User: The target is acylphosphatase from Actinomycetes, with this sequence: MADQSADRPAPSRGCTTGRLLRVSGRVQGVFFRASTQSEAEDLSLTGWVRNTDQGDVEVLIGGQGPAVDALIRWCHRGPEKARVDHVDERGATDEELASLPASGFEIRR

The starting nanobody, numbered sequentially like the target, is: EVQLVESGGGLVQAGGSLRLSCVASGITLGDYVNAWYRQPPGNERDWVATIGSKSTYYADSVKGRFTVSRDNAKNTLYLQMNSLEPEDTATYYCWDNREDIWGQGTLVTVSS

Co-folded model of the target and the binder:
Amino acid sequence: MADQSADRPAPSRGCTTGRLLRVSGRVQGVFFRASTQSEAEDLSLTGWVRNTDQGDVEVLIGGQGPAVDALIRWCHRGPEKARVDHVDERGATDEELASLPASGFEIRR
Amino acid sequence: EVQLVESGGGLVQAGGSLRLSCVASGITLGDYVNAWYRQPPGNERDWVATIGSKSTYYADSVKGRFTVSRDNAKNTLYLQMNSLEPEDTATYYCWDNREDIWGQGTLVTVSS
Repeated sequence: MADQSADRPAPSRGCTTGRLLRVSGRVQGVFFRASTQSEAEDLSLTGWVRNTDQGDVEVLIGGQGPAVDALIRWCHRGPEKARVDHVDERGATDEELASLPASGFEIRR
Repeated sequence: EVQLVESGGGLVQAGGSLRLSCVASGITLGDYVNAWYRQPPGNERDWVATIGSKSTYYADSVKGRFTVSRDNAKNTLYLQMNSLEPEDTATYYCWDNREDIWGQGTLVTVSS
């Protein structure tokens, strides 16, 4: 029994877990942004989603780890009309974390 | 004073089933966001399942075998685990988004 992390909750409050996703495939024009917003609201997450000029969808997700994990999983499937080919995932930068809305999940341009 | 208490863990043979419970006190779970996480021995914590206000979400490794649910009359979160395999051996924790708290965990050991 050497791992202290087994006895302690993951840290969370005031230290929002931020992830940035780039979702590629047939993902624009299929209600991806609206659907992402709806799922994020179900999960009480903050962040934003936008279409990129390259035809991808970009999602910045902020919140608590278990809820963030759920939205990331959903993004691998997307809404019914989408075909998700790849999800590139990374930790959010400090500037991206600062860009999170105070509450809610926004559709951005 | 806000607490989550897991129970229902134990030793089970591969292919068996267990139902974990997580009873909340000091807070009403309601239709907020709750989750199950697990930590296999000597490994990082893995997300298992999340229940939101209207939908449920599962890790690929458990989808189709595990079901998360919430009974608000009993202020309890559940995880029904079927078709258990040795790789499911872990300490399972429940989580509440509103208070951002975890329970103490309940150990599940799946033997071959």

Expert: Every structure and outcome here is computed, with effects inferred by comparing predicted interfaces rather than measured.

User: In the binder's CDR3, Glu99 hydrogen-bonds through its backbone to target Arg13. Does Glu99→Trp leave binding better or worse?

Expert: Neither; predicted binding is about equal, so the start remains the working design. Trp99 finds no lasting contact, suggesting the lost bond matters little here.

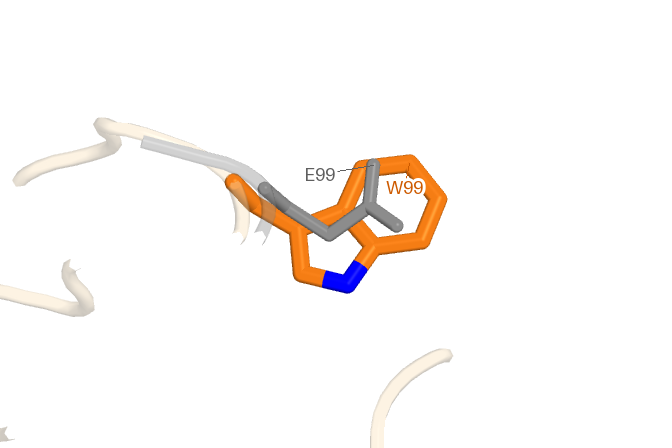
Glu99→Trp, with no target residue near enough to draw; close-ups show old side chains gray, new ones orange and target residues blue. Throughout, dashed lines are the polar contacts of just the one model drawn; the description keeps to bonds found in a majority of the models.

User: In CDR2, Gly52 grazes target Asp42 and Ser53 hydrogen-bonds to it. Binder Tyr57 bonds to the target's Glu39 and Asp42 and rests against Leu43, Ala70 and Trp74. What does Gly52→Gln + Ser53→Tyr + Tyr57→Asn do to affinity?

Expert: It lowers predicted affinity sharply, leaving no reliable binding pose. Asparagine probably cannot span tyrosine's contacts, though any of the mutations could contribute.

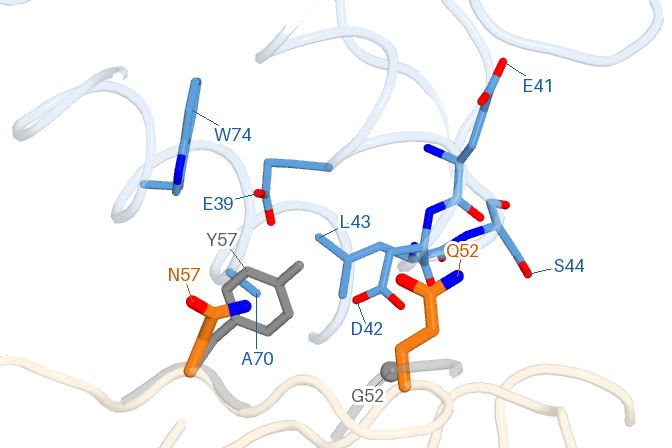
Tyr57→Asn and Gly52→Gln, overlaid on the earlier pose near target Glu39, Asp42 and Leu43.

User: Binder Ser55 only brushes target Glu39 and Asp42. With Ser55→Arg, does the binder hold on any differently?

Expert: Yes, it is predicted to hold on better, and this becomes the working design. Arg55 salt-bridges to the target's Glu39, hydrogen-bonds to Ser38 and bonds through its backbone to Asp42. A long, positive side chain likely suits this acidic helix.

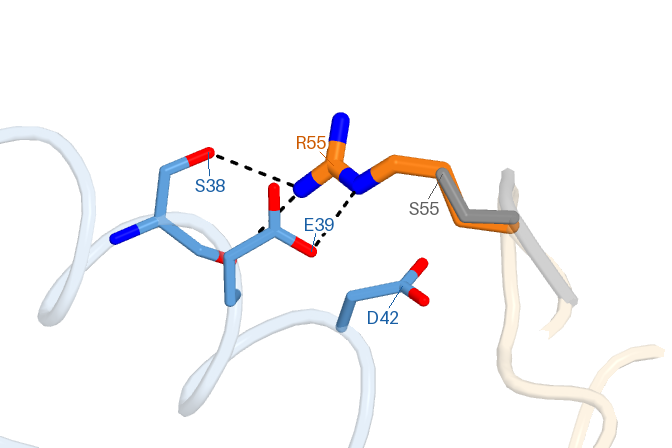
Ser55→Arg beside target Ser38, Glu39 and Asp42.

User: Besides the Ser53 and Arg55 bonds, the binder has CDR1 Val33 against target Leu43. Does Val33→Ala + Ser53→Gly + Arg55→Lys gain or lose affinity?

Expert: It loses much of its predicted affinity and cannot be placed with confidence. Lysine keeps the charge but offers fewer hydrogen bonds, while the smaller residues may weaken packing and loosen the loop.

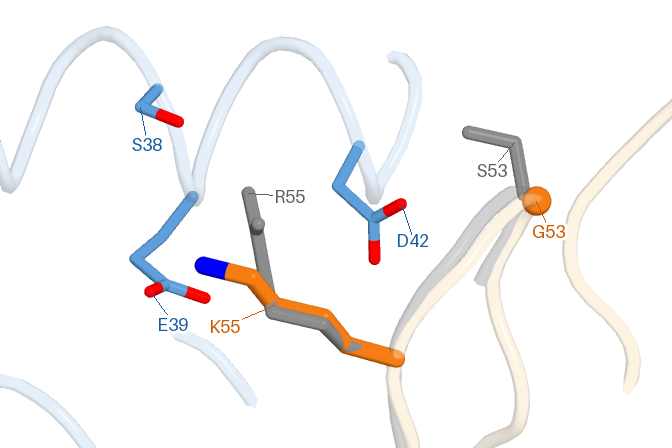
Arg55→Lys and Ser53→Gly, overlaid on the earlier pose near target Ser38, Glu39 and Asp42.

User: Binder Tyr57 still bonds to target Glu39 and Asp42 and covers Leu43 and Ala70. What is the effect of Tyr57→Ile?

Expert: Negative, strongly so in the prediction, with no dependable pose. This lone mutation shows that hydrophobicity is not enough; the site probably needs tyrosine's ring, its hydroxyl or both.

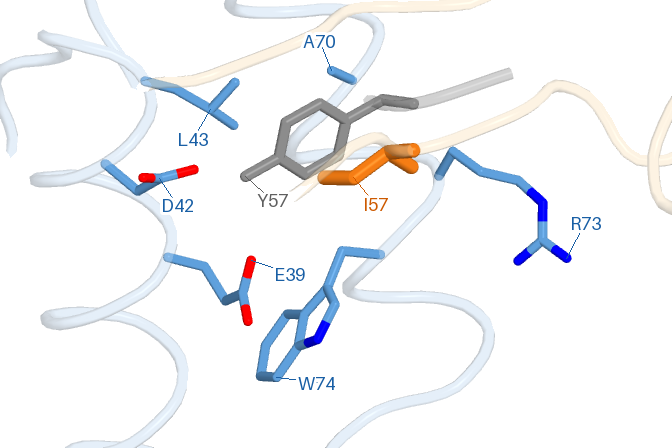
Tyr57→Ile among target Glu39, Asp42, Leu43 and Ala70.

User: Binder Ala35 grazes target Pro66, and Asp100 grazes target Ser12 and Gln64. Is Ala35→Gly + Gly52→Arg + Arg55→Tyr + Asp100→Asn, which also alters the Asp42 neighbors, better or worse?

Expert: Far worse, as predicted, and the pose is uncertain. Tyr55 cannot form the salt bridge, and Arg52 may crowd the target helix.

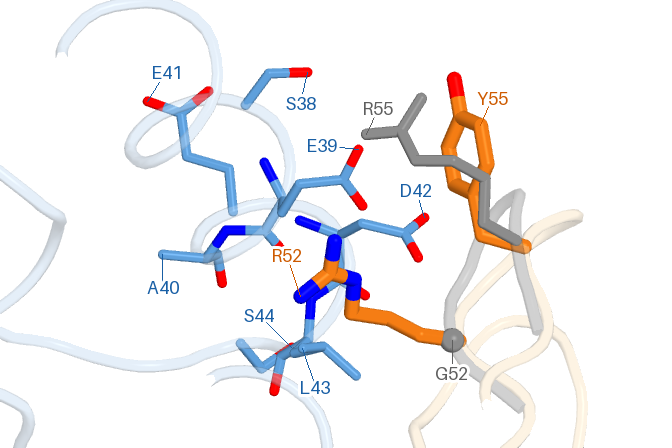
Gly52→Arg and Arg55→Tyr, overlaid on the earlier pose along target Ser38 to Ser44.

User: What does Val33→Gly + Ser53→Pro + Tyr57→Asn, at three contacts with target Asp42 and Leu43, do to affinity?

Expert: Predicted affinity falls steeply, with no convincing pose. Proline has no backbone NH to donate, and the other mutations probably uncover target Leu43.

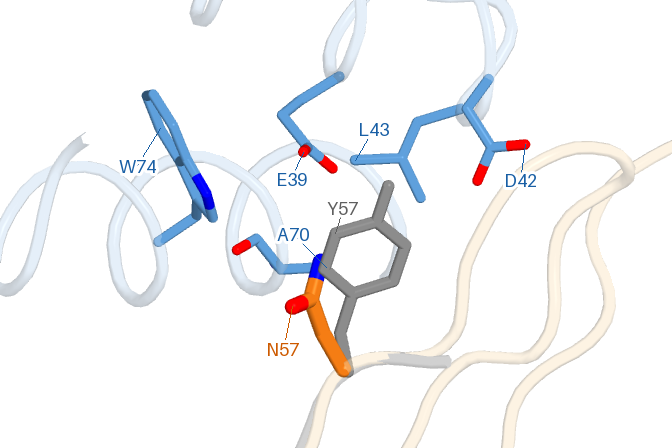
Tyr57→Asn, overlaid on the earlier pose near target Glu39, Asp42 and Leu43.

User: Binder Lys54 bonds through its backbone to target Asp42, as do the neighboring Arg55 backbone and the Tyr57 side chain. Does Lys54→Arg + Arg55→Thr + Tyr57→Arg change the hold?

Expert: Yes, the modelled hold is far weaker and the placement unclear. Positive charge nearby apparently cannot replace Arg55 and Tyr57 together.

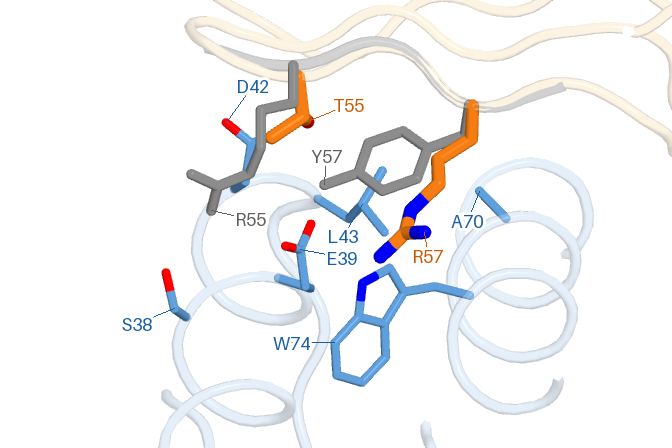
Tyr57→Arg and Arg55→Thr, overlaid on the earlier pose near target Ser38, Glu39 and Asp42.

User: Binder Thr50 hydrogen-bonds to the target's Pro66 backbone and touches Ala70. Does Val33→Thr + Thr50→Tyr + Ser53→Glu + Asp100→Pro, also changing contacts with target Leu43, Asp42 and Gln64, gain or lose affinity?

Expert: It loses heavily in the prediction, and no trustworthy pose emerges. Tyr50 may be too bulky, and Glu53 brings negative charge toward target Asp42.

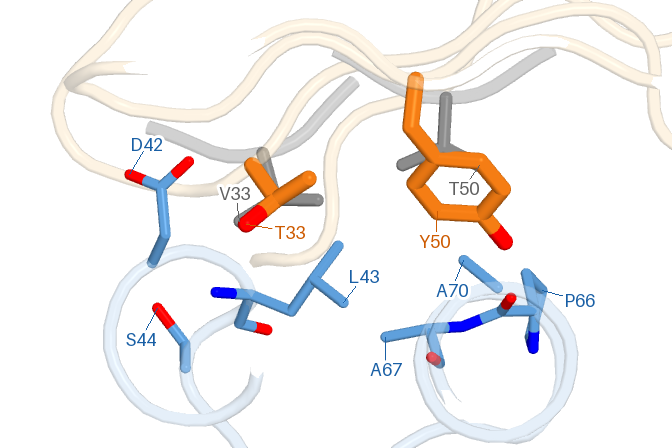
Thr50→Tyr and Val33→Thr near target Leu43, Pro66 and Ala70.

User: Binder Tyr58 just reaches target Arg73, while Gly52 and Tyr57 meet target Asp42. What is the effect of Gly52→Glu + Tyr57→Asn + Tyr58→Ser?

Expert: Strongly negative for predicted binding, with the pose unresolved. Losing Tyr57 might suffice, and Glu52 could be repelled by the acidic helix.

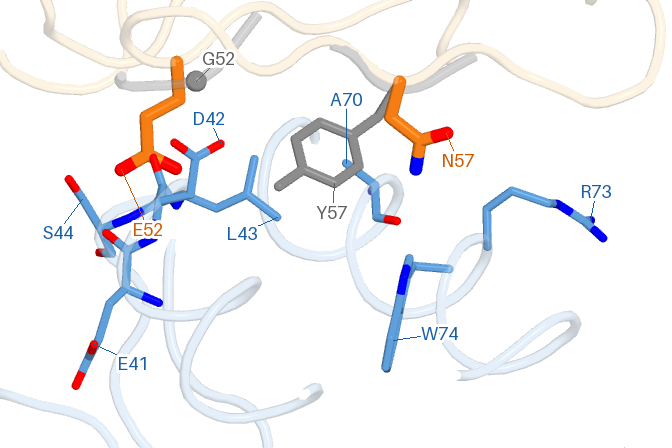
Tyr57→Asn and Gly52→Glu, overlaid on the earlier pose near target Glu41, Asp42 and Leu43.

User: Binder Ser53 and Lys54 bond to target Asp42. In CDR3, Asn97 skims target Ser44 and Gln64, and Asp100 skims Ser12 and Gln64. Is Ser53→Leu + Lys54→Glu + Asn97→Gln + Asp100→Asn better or worse?

Expert: Better, by prediction, and all four mutations join the working design. Gln97 hydrogen-bonds to the target's Leu43 backbone, and Asn100 bonds to its Ser12 backbone and leans on Gln64. Leu53 trades a side-chain bond for packing against target Asp42, while both it and Glu54 retain their backbone bonds. The new amide contacts may outweigh Glu54's like charge beside Asp42, but no mutation can be credited alone.

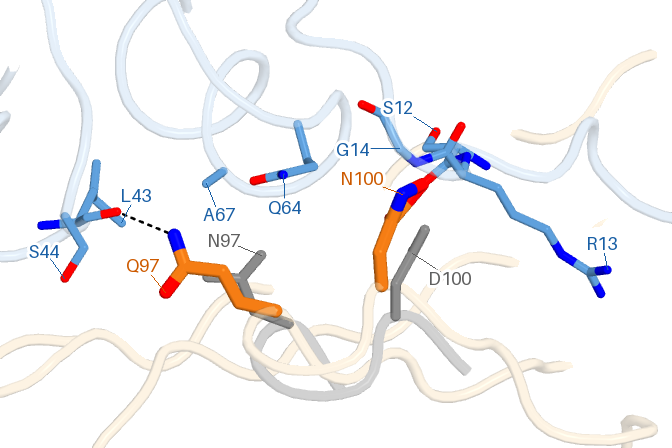
Asp100→Asn and Asn97→Gln near target Ser12, Leu43, Ser44 and Gln64.

User: What does Gly52→Tyr + Leu53→Asn + Tyr58→Pro + Asn100→Thr do to affinity? It changes those new contacts at 53 and 100, plus light ones with target Asp42, Leu43 and Arg73.

Expert: It lowers computed affinity greatly, and no pose is credible. Bulk at 52 or proline at 58 could distort CDR2.

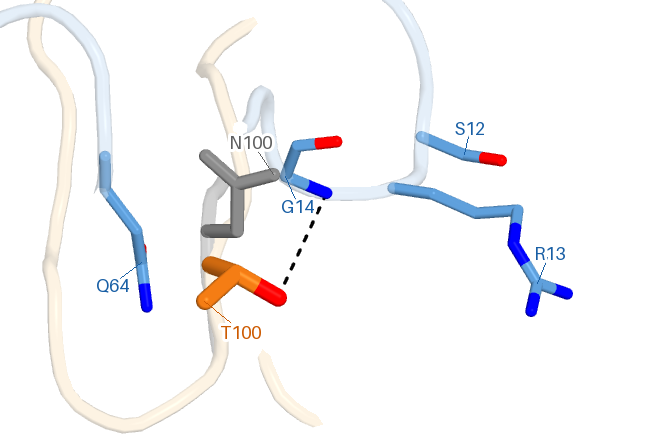
Asn100→Thr beside target Ser12, Arg13, Gly14 and Gln64.

User: Binder Gly30 and Asp31 in CDR1 and Arg98 in CDR3 make no consistent target contact. Does Gly30→Lys + Asp31→Asn + Arg98→Lys change the hold?

Expert: Yes, the predicted hold improves, making this the working design. The new residues make no consistent contact either, so their own contacts do not explain it. Binder Glu99 gains a backbone bond to target Arg13, and Asn100 bonds to the target's Gly14 backbone, hinting that CDR3 settles differently.

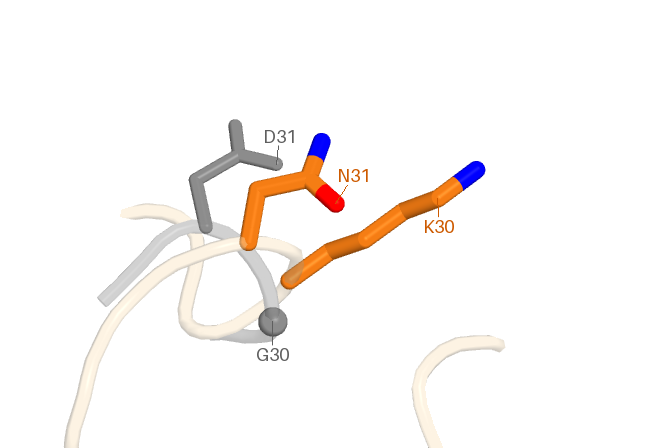
Gly30→Lys and Asp31→Asn, with no target residue near enough to draw.

User: Binder Thr50 bonds to target Pro66, and Leu53 and Tyr57 to target Asp42. Does Thr50→Leu + Leu53→Thr + Tyr57→His gain or lose affinity?

Expert: It suffers a large predicted loss. Thr53 adds bonds to target Asp42, but His57 hardly reaches the acidic pair, and Leu50 gives up the Pro66 bond to touch target Leu43. Framework Tyr37 loses its bond to target Asp69, and Trp47 its packing on target Asp69 and Ala70, suggesting the binder shifts.

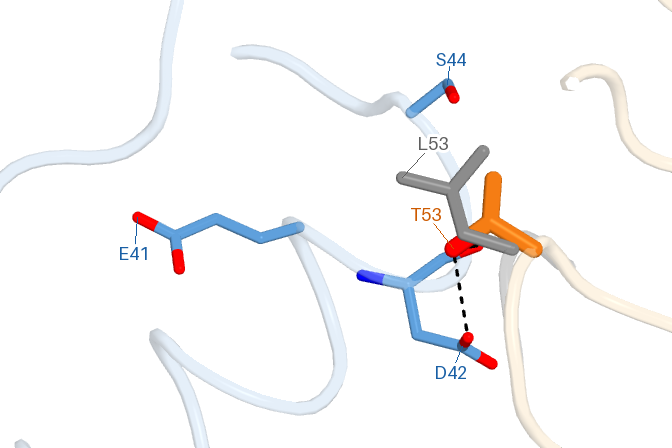
Leu53→Thr beside target Glu41, Asp42 and Ser44.

User: Binder Trp95 lies against target Gln64, Pro66 and Ala67. What is the effect of Leu53→Glu + Tyr57→Ser + Tyr58→Phe + Trp95→Tyr, which also changes CDR2 contacts with target Asp42 and Arg73?

Expert: Very negative in the prediction, with no settled pose. Shrinking both Tyr57 and Trp95 probably removes packing at two separate patches.

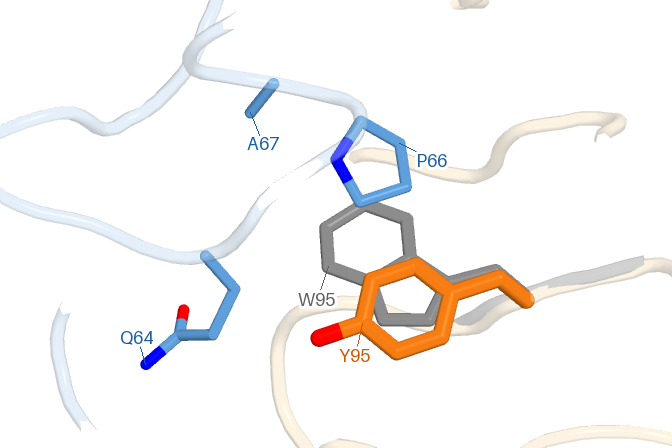
Trp95→Tyr, overlaid on the earlier pose near target Gln64, Pro66 and Ala67.

User: Binder Ile101 touches target Pro11, while Glu54, Arg55 and Tyr57 engage the acidic helix. Is Glu54→Arg + Arg55→Gln + Tyr57→Phe + Ile101→Met better or worse?

Expert: Predicted binding is far worse. Arg54 picks up target Ser38 and Gln55 bonds to target Glu39 and Asp42, but the salt bridge is gone. Phe57 still packs but lacks the hydroxyl for hydrogen bonding. Met101 loses contact, and CDR3 lets go of target Arg13, Gly14 and Ala67. These losses likely add up.

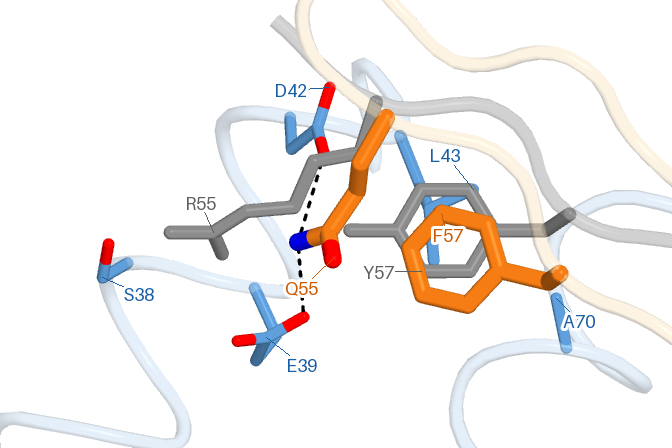
Tyr57→Phe and Arg55→Gln near target Ser38, Glu39, Asp42 and Leu43.

User: Binder Gly52, Leu53 and Arg55 all meet target Asp42, with Arg55 also holding Ser38 and Glu39. What does Gly52→Ser + Leu53→Gln + Arg55→Ser do to affinity?

Expert: It lowers predicted affinity. Ser52 gains a hydrogen bond to target Asp42, but Gln53 and Ser55 only brush the helix, and binder Tyr57 loses its own Asp42 bond. One new bond apparently cannot repay that network.

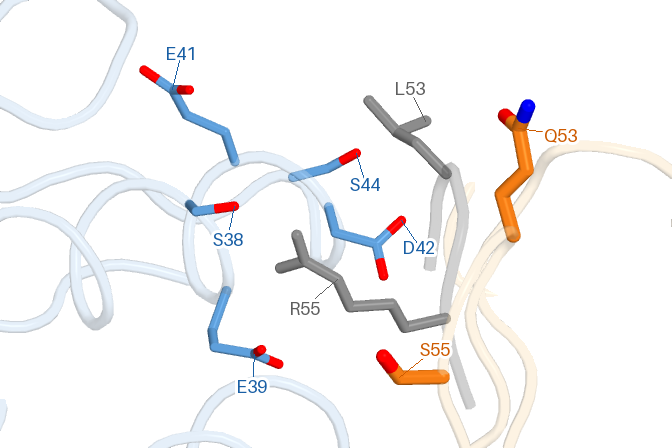
Arg55→Ser and Leu53→Gln near target Ser38, Glu39 and Asp42.

User: Does Gly52→Tyr + Leu53→Lys + Arg55→Ser + Trp95→Met change the hold? It alters those same three positions and the ring against target Pro66.

Expert: Yes, the predicted hold is much weaker, without a reliable pose. Losing both the salt bridge and the tryptophan's broad face, while adding bulk at 52, is a plausible cause.

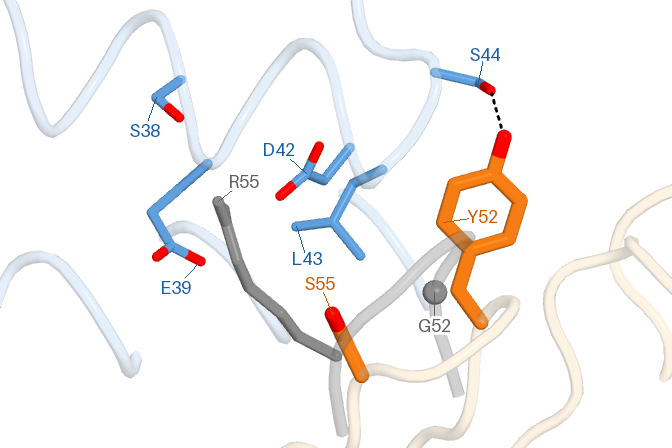
Arg55→Ser and Gly52→Tyr near target Glu39, Asp42 and Leu43.

User: Which design is best overall, and what does this target want?

Expert: The best carries Gly30→Lys + Asp31→Asn + Ser53→Leu + Lys54→Glu + Ser55→Arg + Asn97→Gln + Arg98→Lys + Asp100→Asn. It has a confidently modelled interface and is predicted to bind far better than the start: EVQLVESGGGLVQAGGSLRLSCVASGITLKNYVNAWYRQPPGNERDWVATIGLERTYYADSVKGRFTVSRDNAKNTLYLQMNSLEPEDTATYYCWDQKENIWGQGTLVTVSS

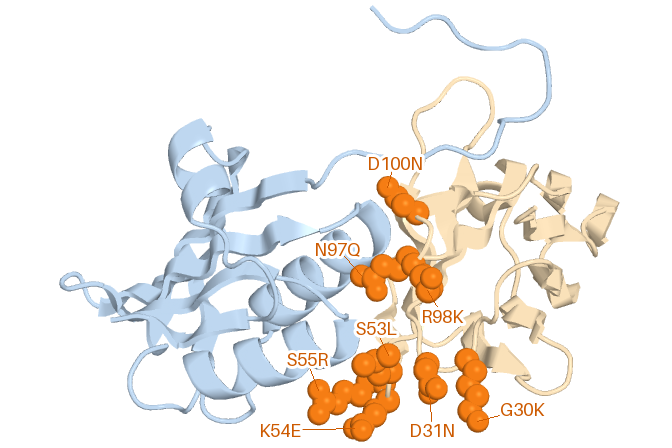
The final complex, with the target pale blue, the binder pale orange and side chains that differ from the start as orange spheres.

At the target's Ser38–Leu43 stretch, the predictions favor a long, positive arginine at binder position 55 and tyrosine at 57, which offers both hydrogen bonds and packing. These two have the clearest evidence, from single mutations. Binder positions 53 and 54 grip target Asp42 mainly through their backbones and tolerate some side-chain changes.

Around target Pro66 to Ala70, the favored designs keep a small, polar Thr50 and the aromatic Tyr37, Trp47, Trp95 and Trp102, with binder Val33 covering target Leu43 and Asp60 pairing with target Arg73. Neutral amides at binder positions 97 and 100 appear to suit the target's exposed loop backbone.

The predictions argue against replacing Tyr57 or Arg55 and, less certainly because those mutations came in groups, against bulk at 50 or 52, proline in CDR2 and smaller side chains at 33 or 95.